A phenylalanine in a loop of the target, Cysteine-rich DPF motif domain-containing protein 1 from Drosophila melanogaster, lies against the first and third helices of an 87-residue minibinder. All structures and binding outcomes here are computed, and none has been checked by experiment.

Target sequence: MDPDDDLVLENEAEEIERLQLPEELKKPIDPEEEDERVARIEFNCSGCEMHEMVHYFGRKPPFALGVIYPEDNYVMRDPFQPPPPRWQSKPEYYIAMGTKCSICSKTVCKDPGCSFYYTASFCLPCGKEELKNWPPEAQARIRKQMSVSQGRQT

Starting binder: LKYLLRAMKIFQILLVQAIENDPPGSERAREKRRLLKRIRKLLRRFRRLIRRVERNGGEMDEEMEEEIEEIIEELRRMIRYYHENLQ

The two are predicted to dock like this:
């Protein structure tokens, strides 16, 4: 027996399932819970409109064994992979979403239109000033990156 | 529909990380950059669709629903291609 009531409720759940997104993209996090798998750290890119919750901020995410970043990163579990069963202590796939600019401390995502890396991470405004102090070879590479990314869409 | 936008934006960053892990100029990095261009185009297409829905008073017609299904299928194909060939 399949009442119409169940069909209406399943439409939204079916759409979510078809995308295979992580549960936290579906629902806000209960801030009173201390589950380590819950994404509780707010990540807002100052260079674009990205706004997400991530699982970790620092150099050494506990769910990504053997990973040590040279600077603090906002890191989330990869939502496009099935989560491991909780009884397994396996490394997870992960995404380093972004960092803080080494000069101004603004949060920026990894998109080349928002930030770039040369010995440290920089937002575009700070990076343009620091670029002048780098070897010409590095300057050319970074300027090419910025042009291709179309961080300036005019 | 919020989930679709978020998924595409997160996949963009995943690809940026994956490109950084490849040797510069490698064929794998080039394939990932092509995929990154595809997801960026898909995002623009989806944003245009959102504006069309807003102009239609928040109502989706059959054509708009078909376009959403095409966008979902394209995103799934890109994610599957990445996992099978580039990860």

That phenylalanine, Phe80, is ringed by binder Ala7, Ile10, Phe11 and Leu14 from helix 1, and Ile79 and His83 from helix 3. Helix 1 also runs past target Met50, Ile95 and Met97, while Arg40 of helix 2 pairs with target Asp111. Each candidate is made from the baseline, the best design so far, and compared with it.

If R6Q goes into the binder, is the modelled complex more or less stable? More stable, and the candidate becomes the baseline. Arg6, in helix 1, forms a salt bridge with target Glu52. Gln6 instead hydrogen-bonds to the target backbone at Glu49 and His51 and rests against Met50. The pose shifts, bringing binder Ile10 onto target Met50 and Met97, and binder Lys9 into a salt bridge with Glu49. A neutral amide, able to donate and accept hydrogen bonds, seems to suit this stretch of backbone.

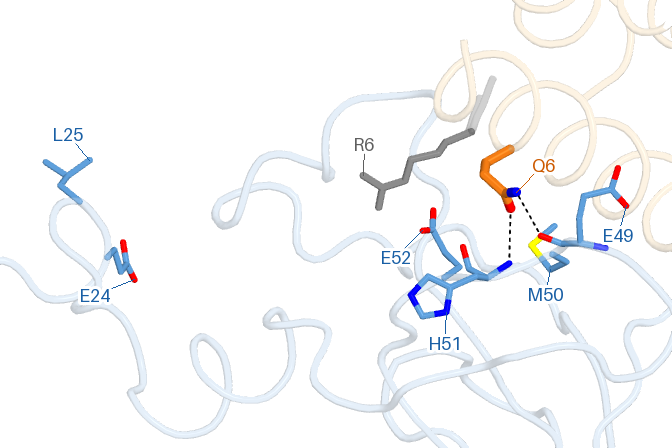
R6Q, with the old side chain gray, the new one orange, and target residues including Glu49, Met50, His51 and Glu52 blue. In every panel, a dashed line is a polar contact in that particular model; only those that persist from model to model count as bonds in the text.

Is the R47L variant predicted to bind more tightly than the baseline? No, predicted binding is weaker. Arg47, in helix 2, forms a salt bridge with target Glu49, whereas leucine finds no lasting partner. Binder Gln6 also loses its backbone hydrogen bonds, so the arginine may help steady this edge of the interface.

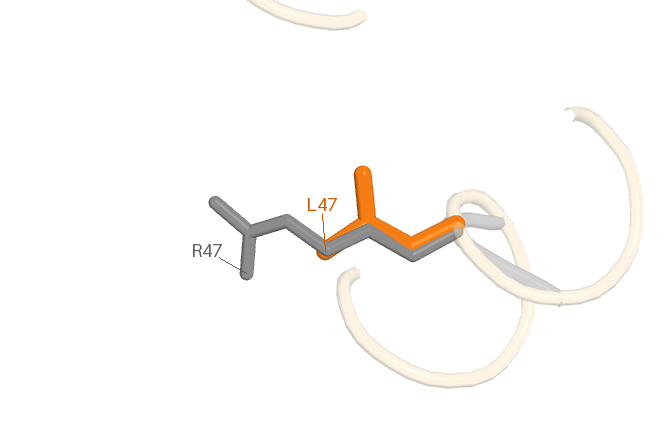
R47L, with the old binder overlaid on the new pose and no target residue close enough to draw.

Is K9Y expected to be better, worse or the same for binding? Probably worse, so the baseline stays. Lys9, in helix 1, lies along target Cys48, Glu49 and Met50. Tyrosine still touches Glu49 and Met50 but cannot form the salt bridge, and binder Gln6 and Ile10 each lose part of their hold. The ring may fit awkwardly here.

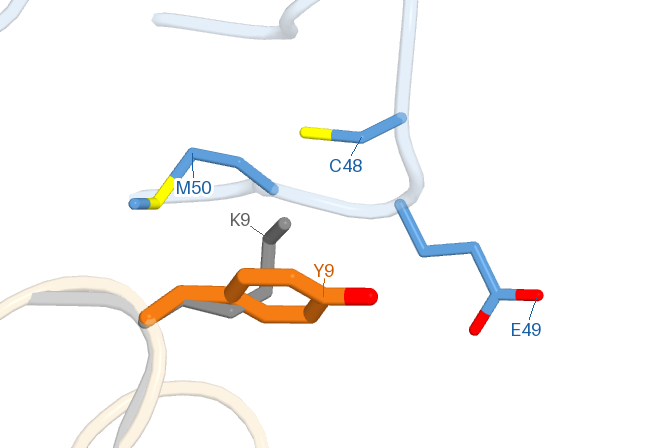
K9Y beside target Cys48, Glu49 and Met50, with the old binder overlaid on the new pose.

Does Q6K make the predicted complex more or less stable? Less stable. Lysine keeps the hydrogen bond to the backbone of target His51 and finds a salt bridge with target Glu12, but gives up glutamine's contacts with Glu49 and Met50. As with the original arginine, a charge pair appears a poor substitute for the amide's fit.

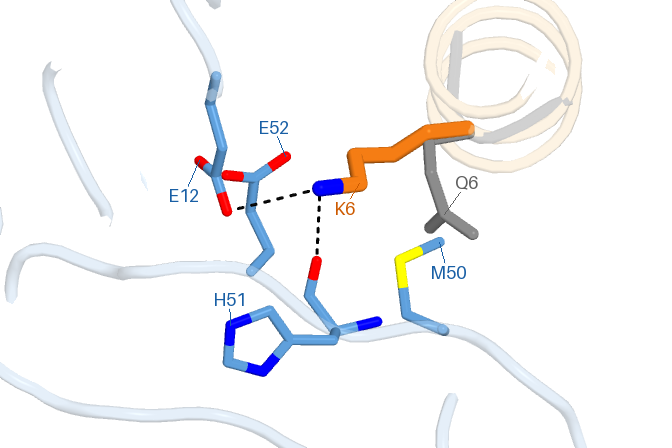
Q6K beside target Glu12, Met50, His51 and Glu52, with the old binder overlaid on the new pose.

Does L14V/R44E/R47T tighten the modelled binding? No, it weakens it greatly. Val14 still touches target Phe80 and Ile95, as leucine does. In helix 2, position 44 goes from no stable contact to just grazing target Arg152, and Thr47 loses the salt bridge to target Glu49. Binder Gln6 again loses its backbone bonds, echoing R47L, but the effect cannot be assigned to one mutation.

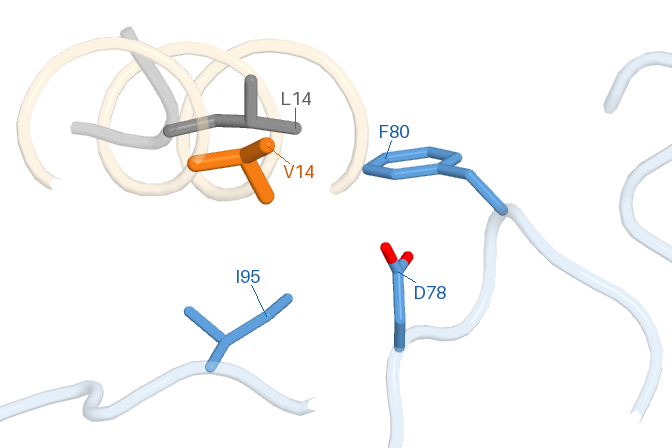
L14V beside target Asp78, Phe80 and Ile95.

Is Q6S/I10Y/Q87N better, worse or the same in predicted binding? Far worse, and the binder cannot be placed reliably. In the baseline, Ile10 nestles among target Met50, Met76, Pro79, Phe80 and Met97, while the terminal Gln87 hydrogen-bonds to target Gln81. Tyrosine may crowd that nonpolar patch, and serine and asparagine may fall short of the glutamines' partners, but these possibilities cannot be separated.

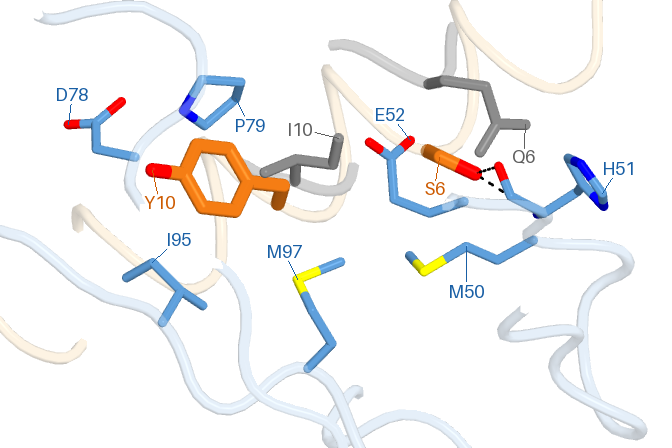
I10Y and Q6S among target residues including Met50, His51, Glu52, Pro79 and Met97.

With Q12R/L14F/Q17L in the binder, is the computed complex more or less stable? Much less stable, with no trustworthy arrangement of the chains. All these positions lie in helix 1. In the baseline, Gln12 hydrogen-bonds to target Asp111, Leu14 touches target Phe80 and Ile95, and Gln17 bonds to the target backbone at Tyr94 and Ala96. A leucine side chain cannot make those backbone bonds, and the larger residues may crowd their sites, though no single cause is established.

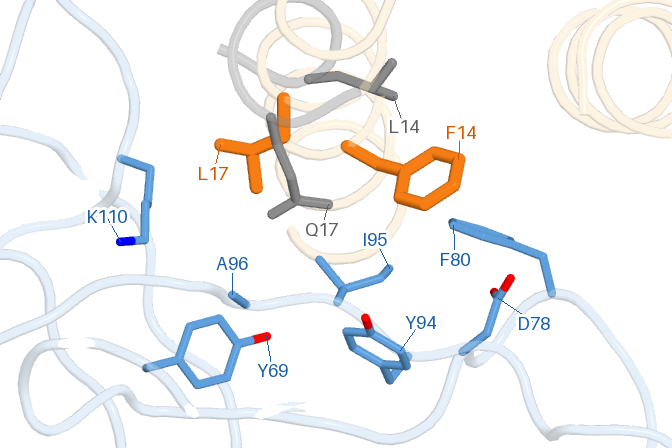
Q17L and L14F among target residues including Phe80, Tyr94, Ile95 and Ala96.

Is the I13W variant expected to hold the target more tightly than the baseline? No, more weakly. Ile13, in helix 1, sits against target Met97, Cys109 and Lys110. Tryptophan keeps these and also reaches Met50 and Asp111, but binder Ile10 leaves Met50, and binder Gln6 and Lys9 lose their bonds to target Glu49. The large ring seems to gain its contacts at its neighbours' expense.

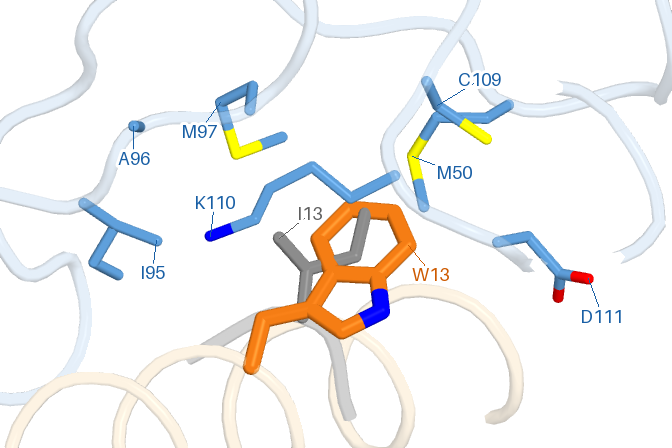
I13W among target residues including Met50, Met97, Cys109, Lys110 and Asp111.

For predicted binding, is K9L/E31R/M60E better, worse or the same? Better, and all three mutations enter the baseline. Leu9 gives up lysine's salt bridge but stays against target Glu49 and Met50. Positions 31, in helix 2, and 60, in a loop, make no lasting target contact before or after. Elsewhere, binder Ile13 gains target Ile95 and Asp111, and binder Arg40 pairs with Asp111. Leucine plausibly suits the nearby methionine, but the other mutations may contribute.

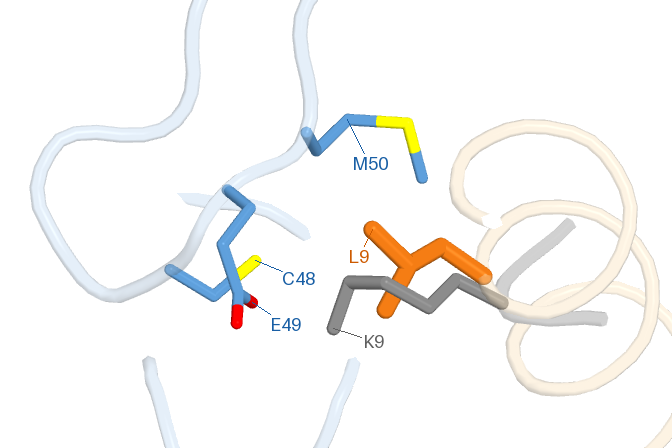
K9L beside target Cys48, Glu49 and Met50.

If D61T goes in, is the modelled complex more or less stable? About equally stable, so the baseline keeps Asp61. Neither side chain at this loop position engages the target. Binder helix 2 gains contacts with target Arg152, including an approach between like charges, and binder Gln6 slips off target Met50, with little net effect.

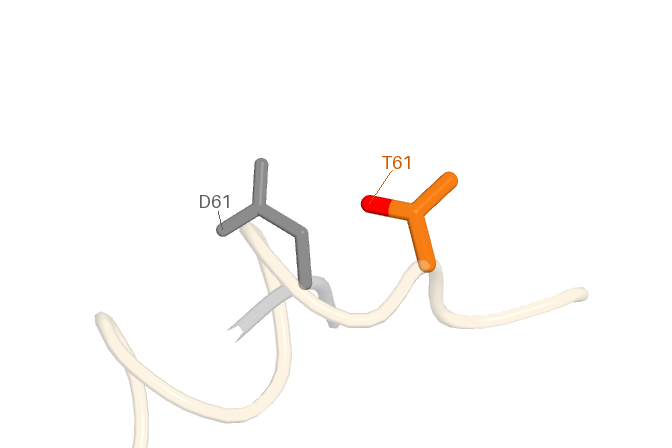
D61T, with no target residue close enough to draw.

Does Q17R give tighter predicted binding than the baseline? No, it gives weaker binding. Gln17 hydrogen-bonds to the target backbone at Tyr94 and Ala96. Arginine abandons these bonds and lies against target Lys110, placing positive charge beside positive charge. Both the lost bonds and the repulsion are likely costs.

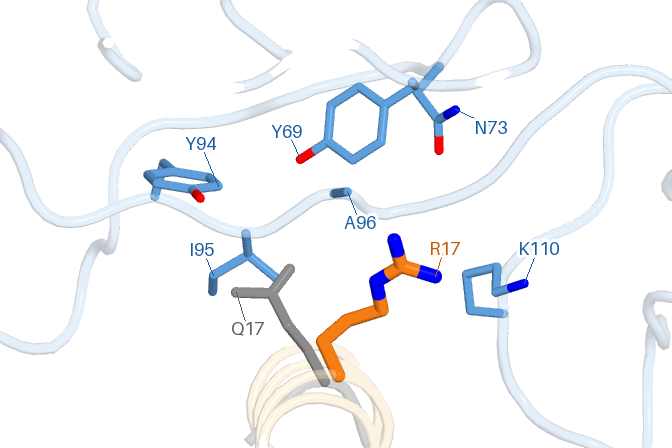
Q17R among target residues including Tyr94, Ile95, Ala96 and Lys110.

Is Q87R computed to bind better, worse or the same? Worse. At the binder's end, arginine still leans on target Tyr93 but lacks glutamine's hydrogen bond to target Gln81. Binder His83 also comes off Phe80, which suggests that the glutamine helps hold the end of helix 3 against the target loop.

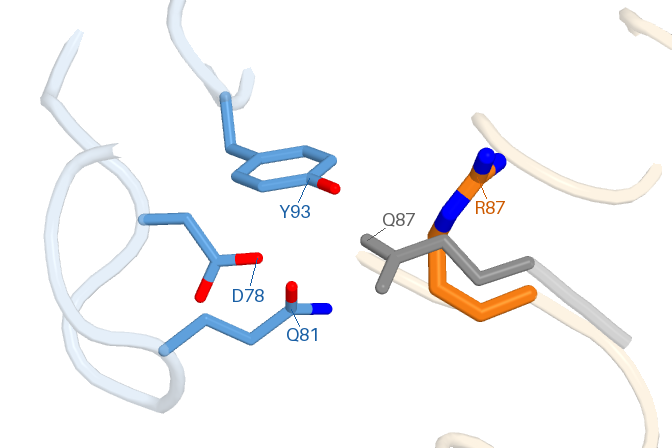
Q87R beside target Asp78, Gln81 and Tyr93.

Does I13Q leave the predicted complex more or less stable? Less stable. Glutamine stays against target Met97, Cys109 and Lys110 and adds a hydrogen bond to the Lys110 backbone, but it loses isoleucine's contact with Ile95 and Asp111. The new bond probably does not repay the cost of burying a polar group in a largely nonpolar spot.

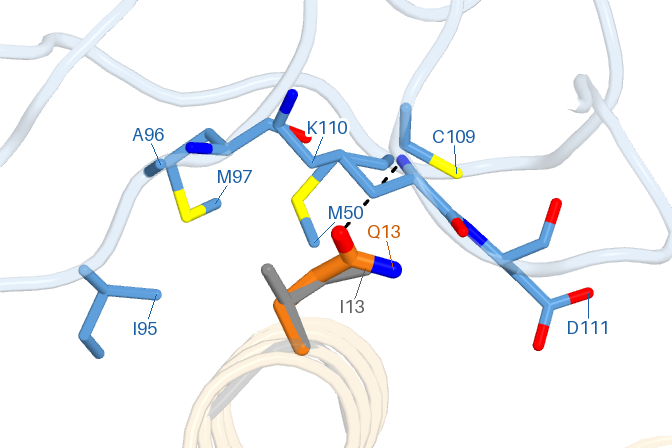
I13Q near target Ile95, Met97, Cys109 and Lys110, with the old binder overlaid on the new pose.

Is the M8L variant predicted to bind more tightly than the baseline? Yes, slightly, and Leu8 is carried forward. Neither methionine nor leucine at this helix 1 position stays in touch with the target, so the contacts do not explain the gain. An effect on the binder's own packing is possible.

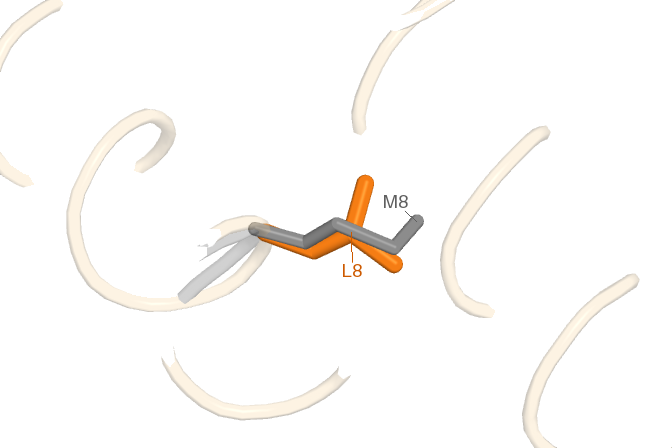
M8L, with the old binder overlaid on the new pose and no target residue close enough to draw.

Is I13Q/D61G/H83N better, worse or the same for modelled binding? Far worse, and no dependable pose emerges. I13Q is already unfavorable alone. Here it comes with the loss of His83, which lies against target Phe80 and Gln81, and with a glycine that may loosen a binder loop away from the interface. The share of each is unknown.

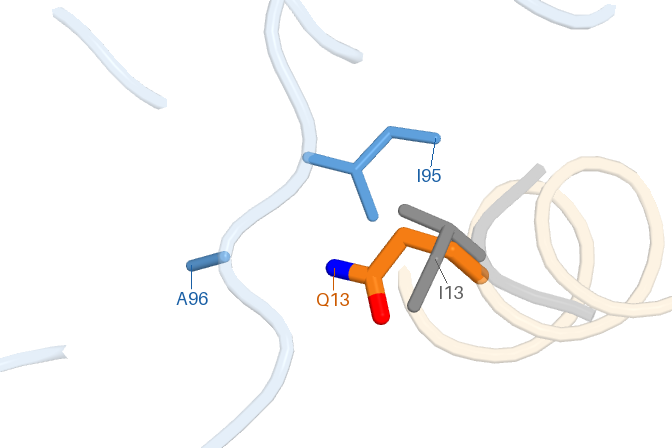
I13Q near target Ile95 and Ala96, with the old binder overlaid on the new pose.

If L14I/R76Y/R77I goes into the binder, is the complex expected to be more or less stable? Less stable. Ile14 keeps leucine's contacts with target Phe80 and Ile95. In helix 3, where neither arginine engages the target, Tyr76 now meets target Leu7, Glu10, Asn11 and Glu14, hydrogen-bonding to Glu10, and Ile77 meets target Pro3. Meanwhile, binder Ile10 leaves Met97 and binder Phe11 leaves Phe80. Gains on the target's N-terminal stretch apparently do not offset losses at the center.

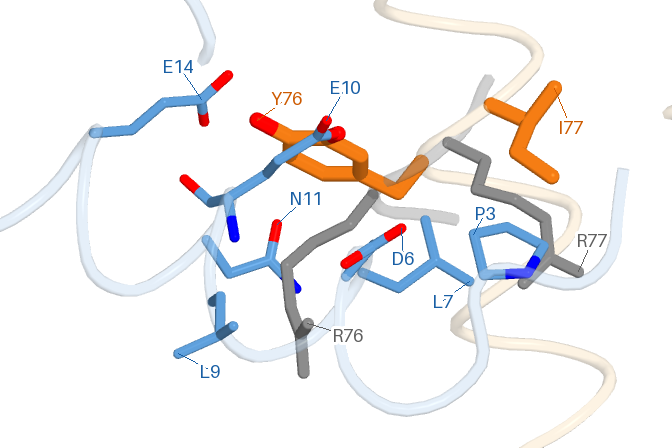
R76Y and R77I near target residues including Pro3, Leu7, Glu10, Asn11 and Glu14.

Does Q6R/R31E/E60M strengthen the computed binding? No, it weakens it. These mutations restore the starting residues. Arg6 regains its salt bridge with target Glu52 and reaches target Leu25, but loses the backbone bonds to Glu49 and His51. The pose shifts, and binder Ile10 leaves target Met50 and Met97. Positions 31 and 60 remain outside the interface. This mirrors R6Q and points toward position 6, although this candidate does not isolate it.

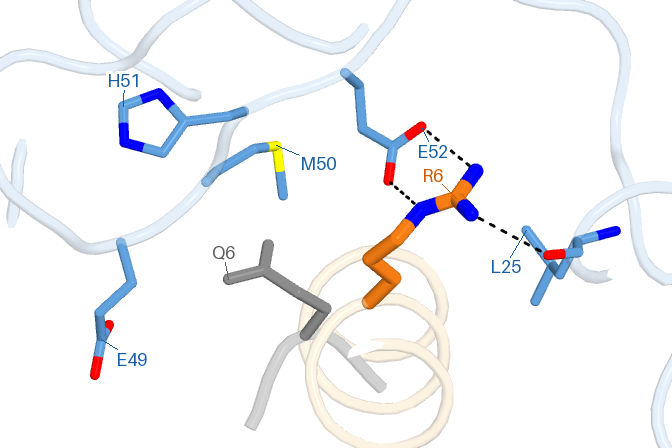
Q6R beside target Leu25, Glu49, Met50, His51 and Glu52.

Is Y3R/L14I/Q87M predicted to bind better, worse or the same? Worse. Arg3, early in helix 1, gains a salt bridge with target Glu52 where tyrosine has no regular partner. Ile14 stays on target Phe80 and Ile95, while Met87 touches target Gln81 and Tyr93 without glutamine's hydrogen bond. Binder Ile10 loses Met97, as in the other candidate containing L14I, hinting that side-chain shape at position 14 matters without proving it.

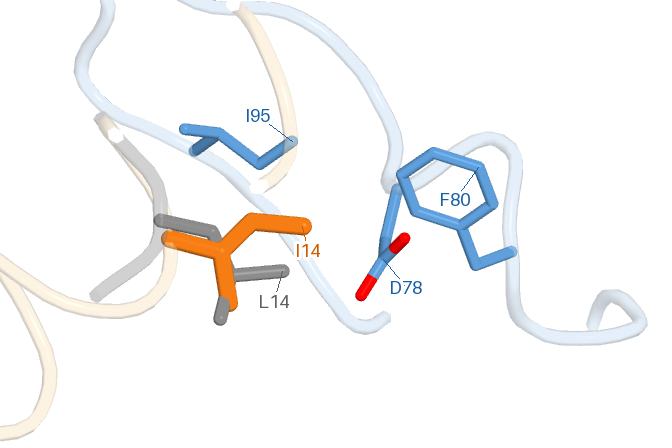
L14I beside target Asp78, Phe80 and Ile95.

With A7I, is the modelled complex more or less stable? Much less stable. Ala7, in helix 1, only brushes target Phe80. Isoleucine presses on the ring, but binder Ile10 loses target Met76 and Pro79, and binder Gln6 comes off Met50. The branched side chain may act as a wedge that keeps the helix from seating fully.

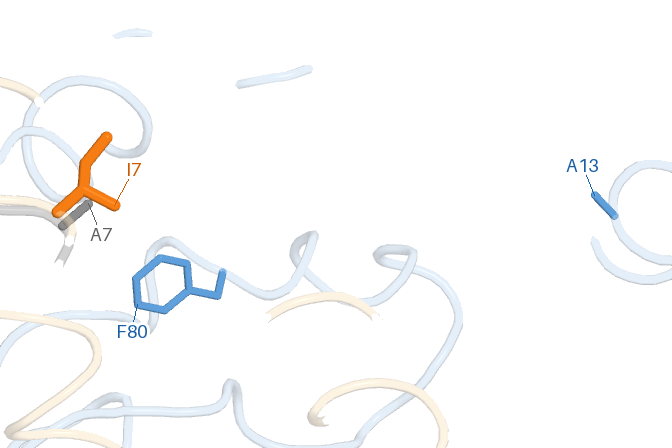
A7I beside target Ala13 and Phe80.

The best design overall is the M8L candidate, which carries R6Q/M8L/K9L/E31R/M60E relative to the start. It is predicted to bind far better than the starting binder, and its interface is modelled with confidence.

Final binder: LKYLLQALLIFQILLVQAIENDPPGSERARRKRRLLKRIRKLLRRFRRLIRRVERNGGEEDEEMEEEIEEIIEELRRMIRYYHENLQ

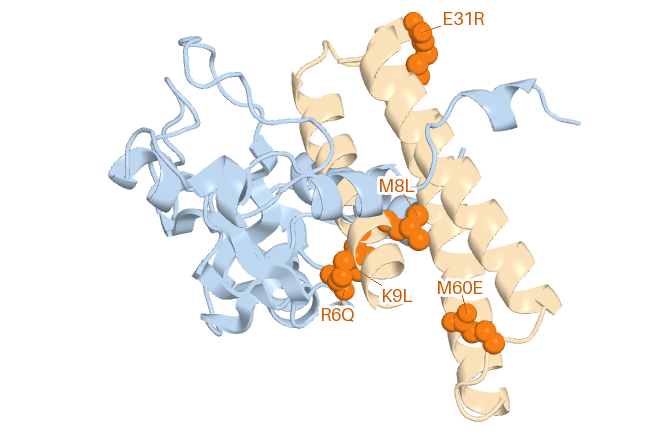
The whole final complex, with the target pale blue, the binder pale orange and the side chains that differ from the start as orange spheres.

The predictions favor a helix that lays medium-sized nonpolar side chains across target Phe80, Met50, Ile95 and Met97. Binder Ile10 and Ile13 form the center, supported by Phe11 and Leu14, with Ile79 and His83 covering Phe80 from helix 3. Position 7 does better as a small alanine. Leucine fits at position 9, although its benefit is seen only alongside other mutations.

Around this core, they favor neutral amides: binder Gln6 for the target backbone at Glu49 and His51, Gln17 for the backbone at Tyr94 and Ala96, and Gln87 for target Gln81. Positive charge suits helix 2, where Arg47 and Arg40 pair with target Glu49 and Asp111, respectively.

They disfavor added bulk at binder positions 7 and 13, a polar residue at 13, long positive side chains at 6, 17 and 87, and the removal of Arg47. New contacts at the rim are not expected to help when they come at the cost of Ile10's packing or the glutamines' hydrogen bonds.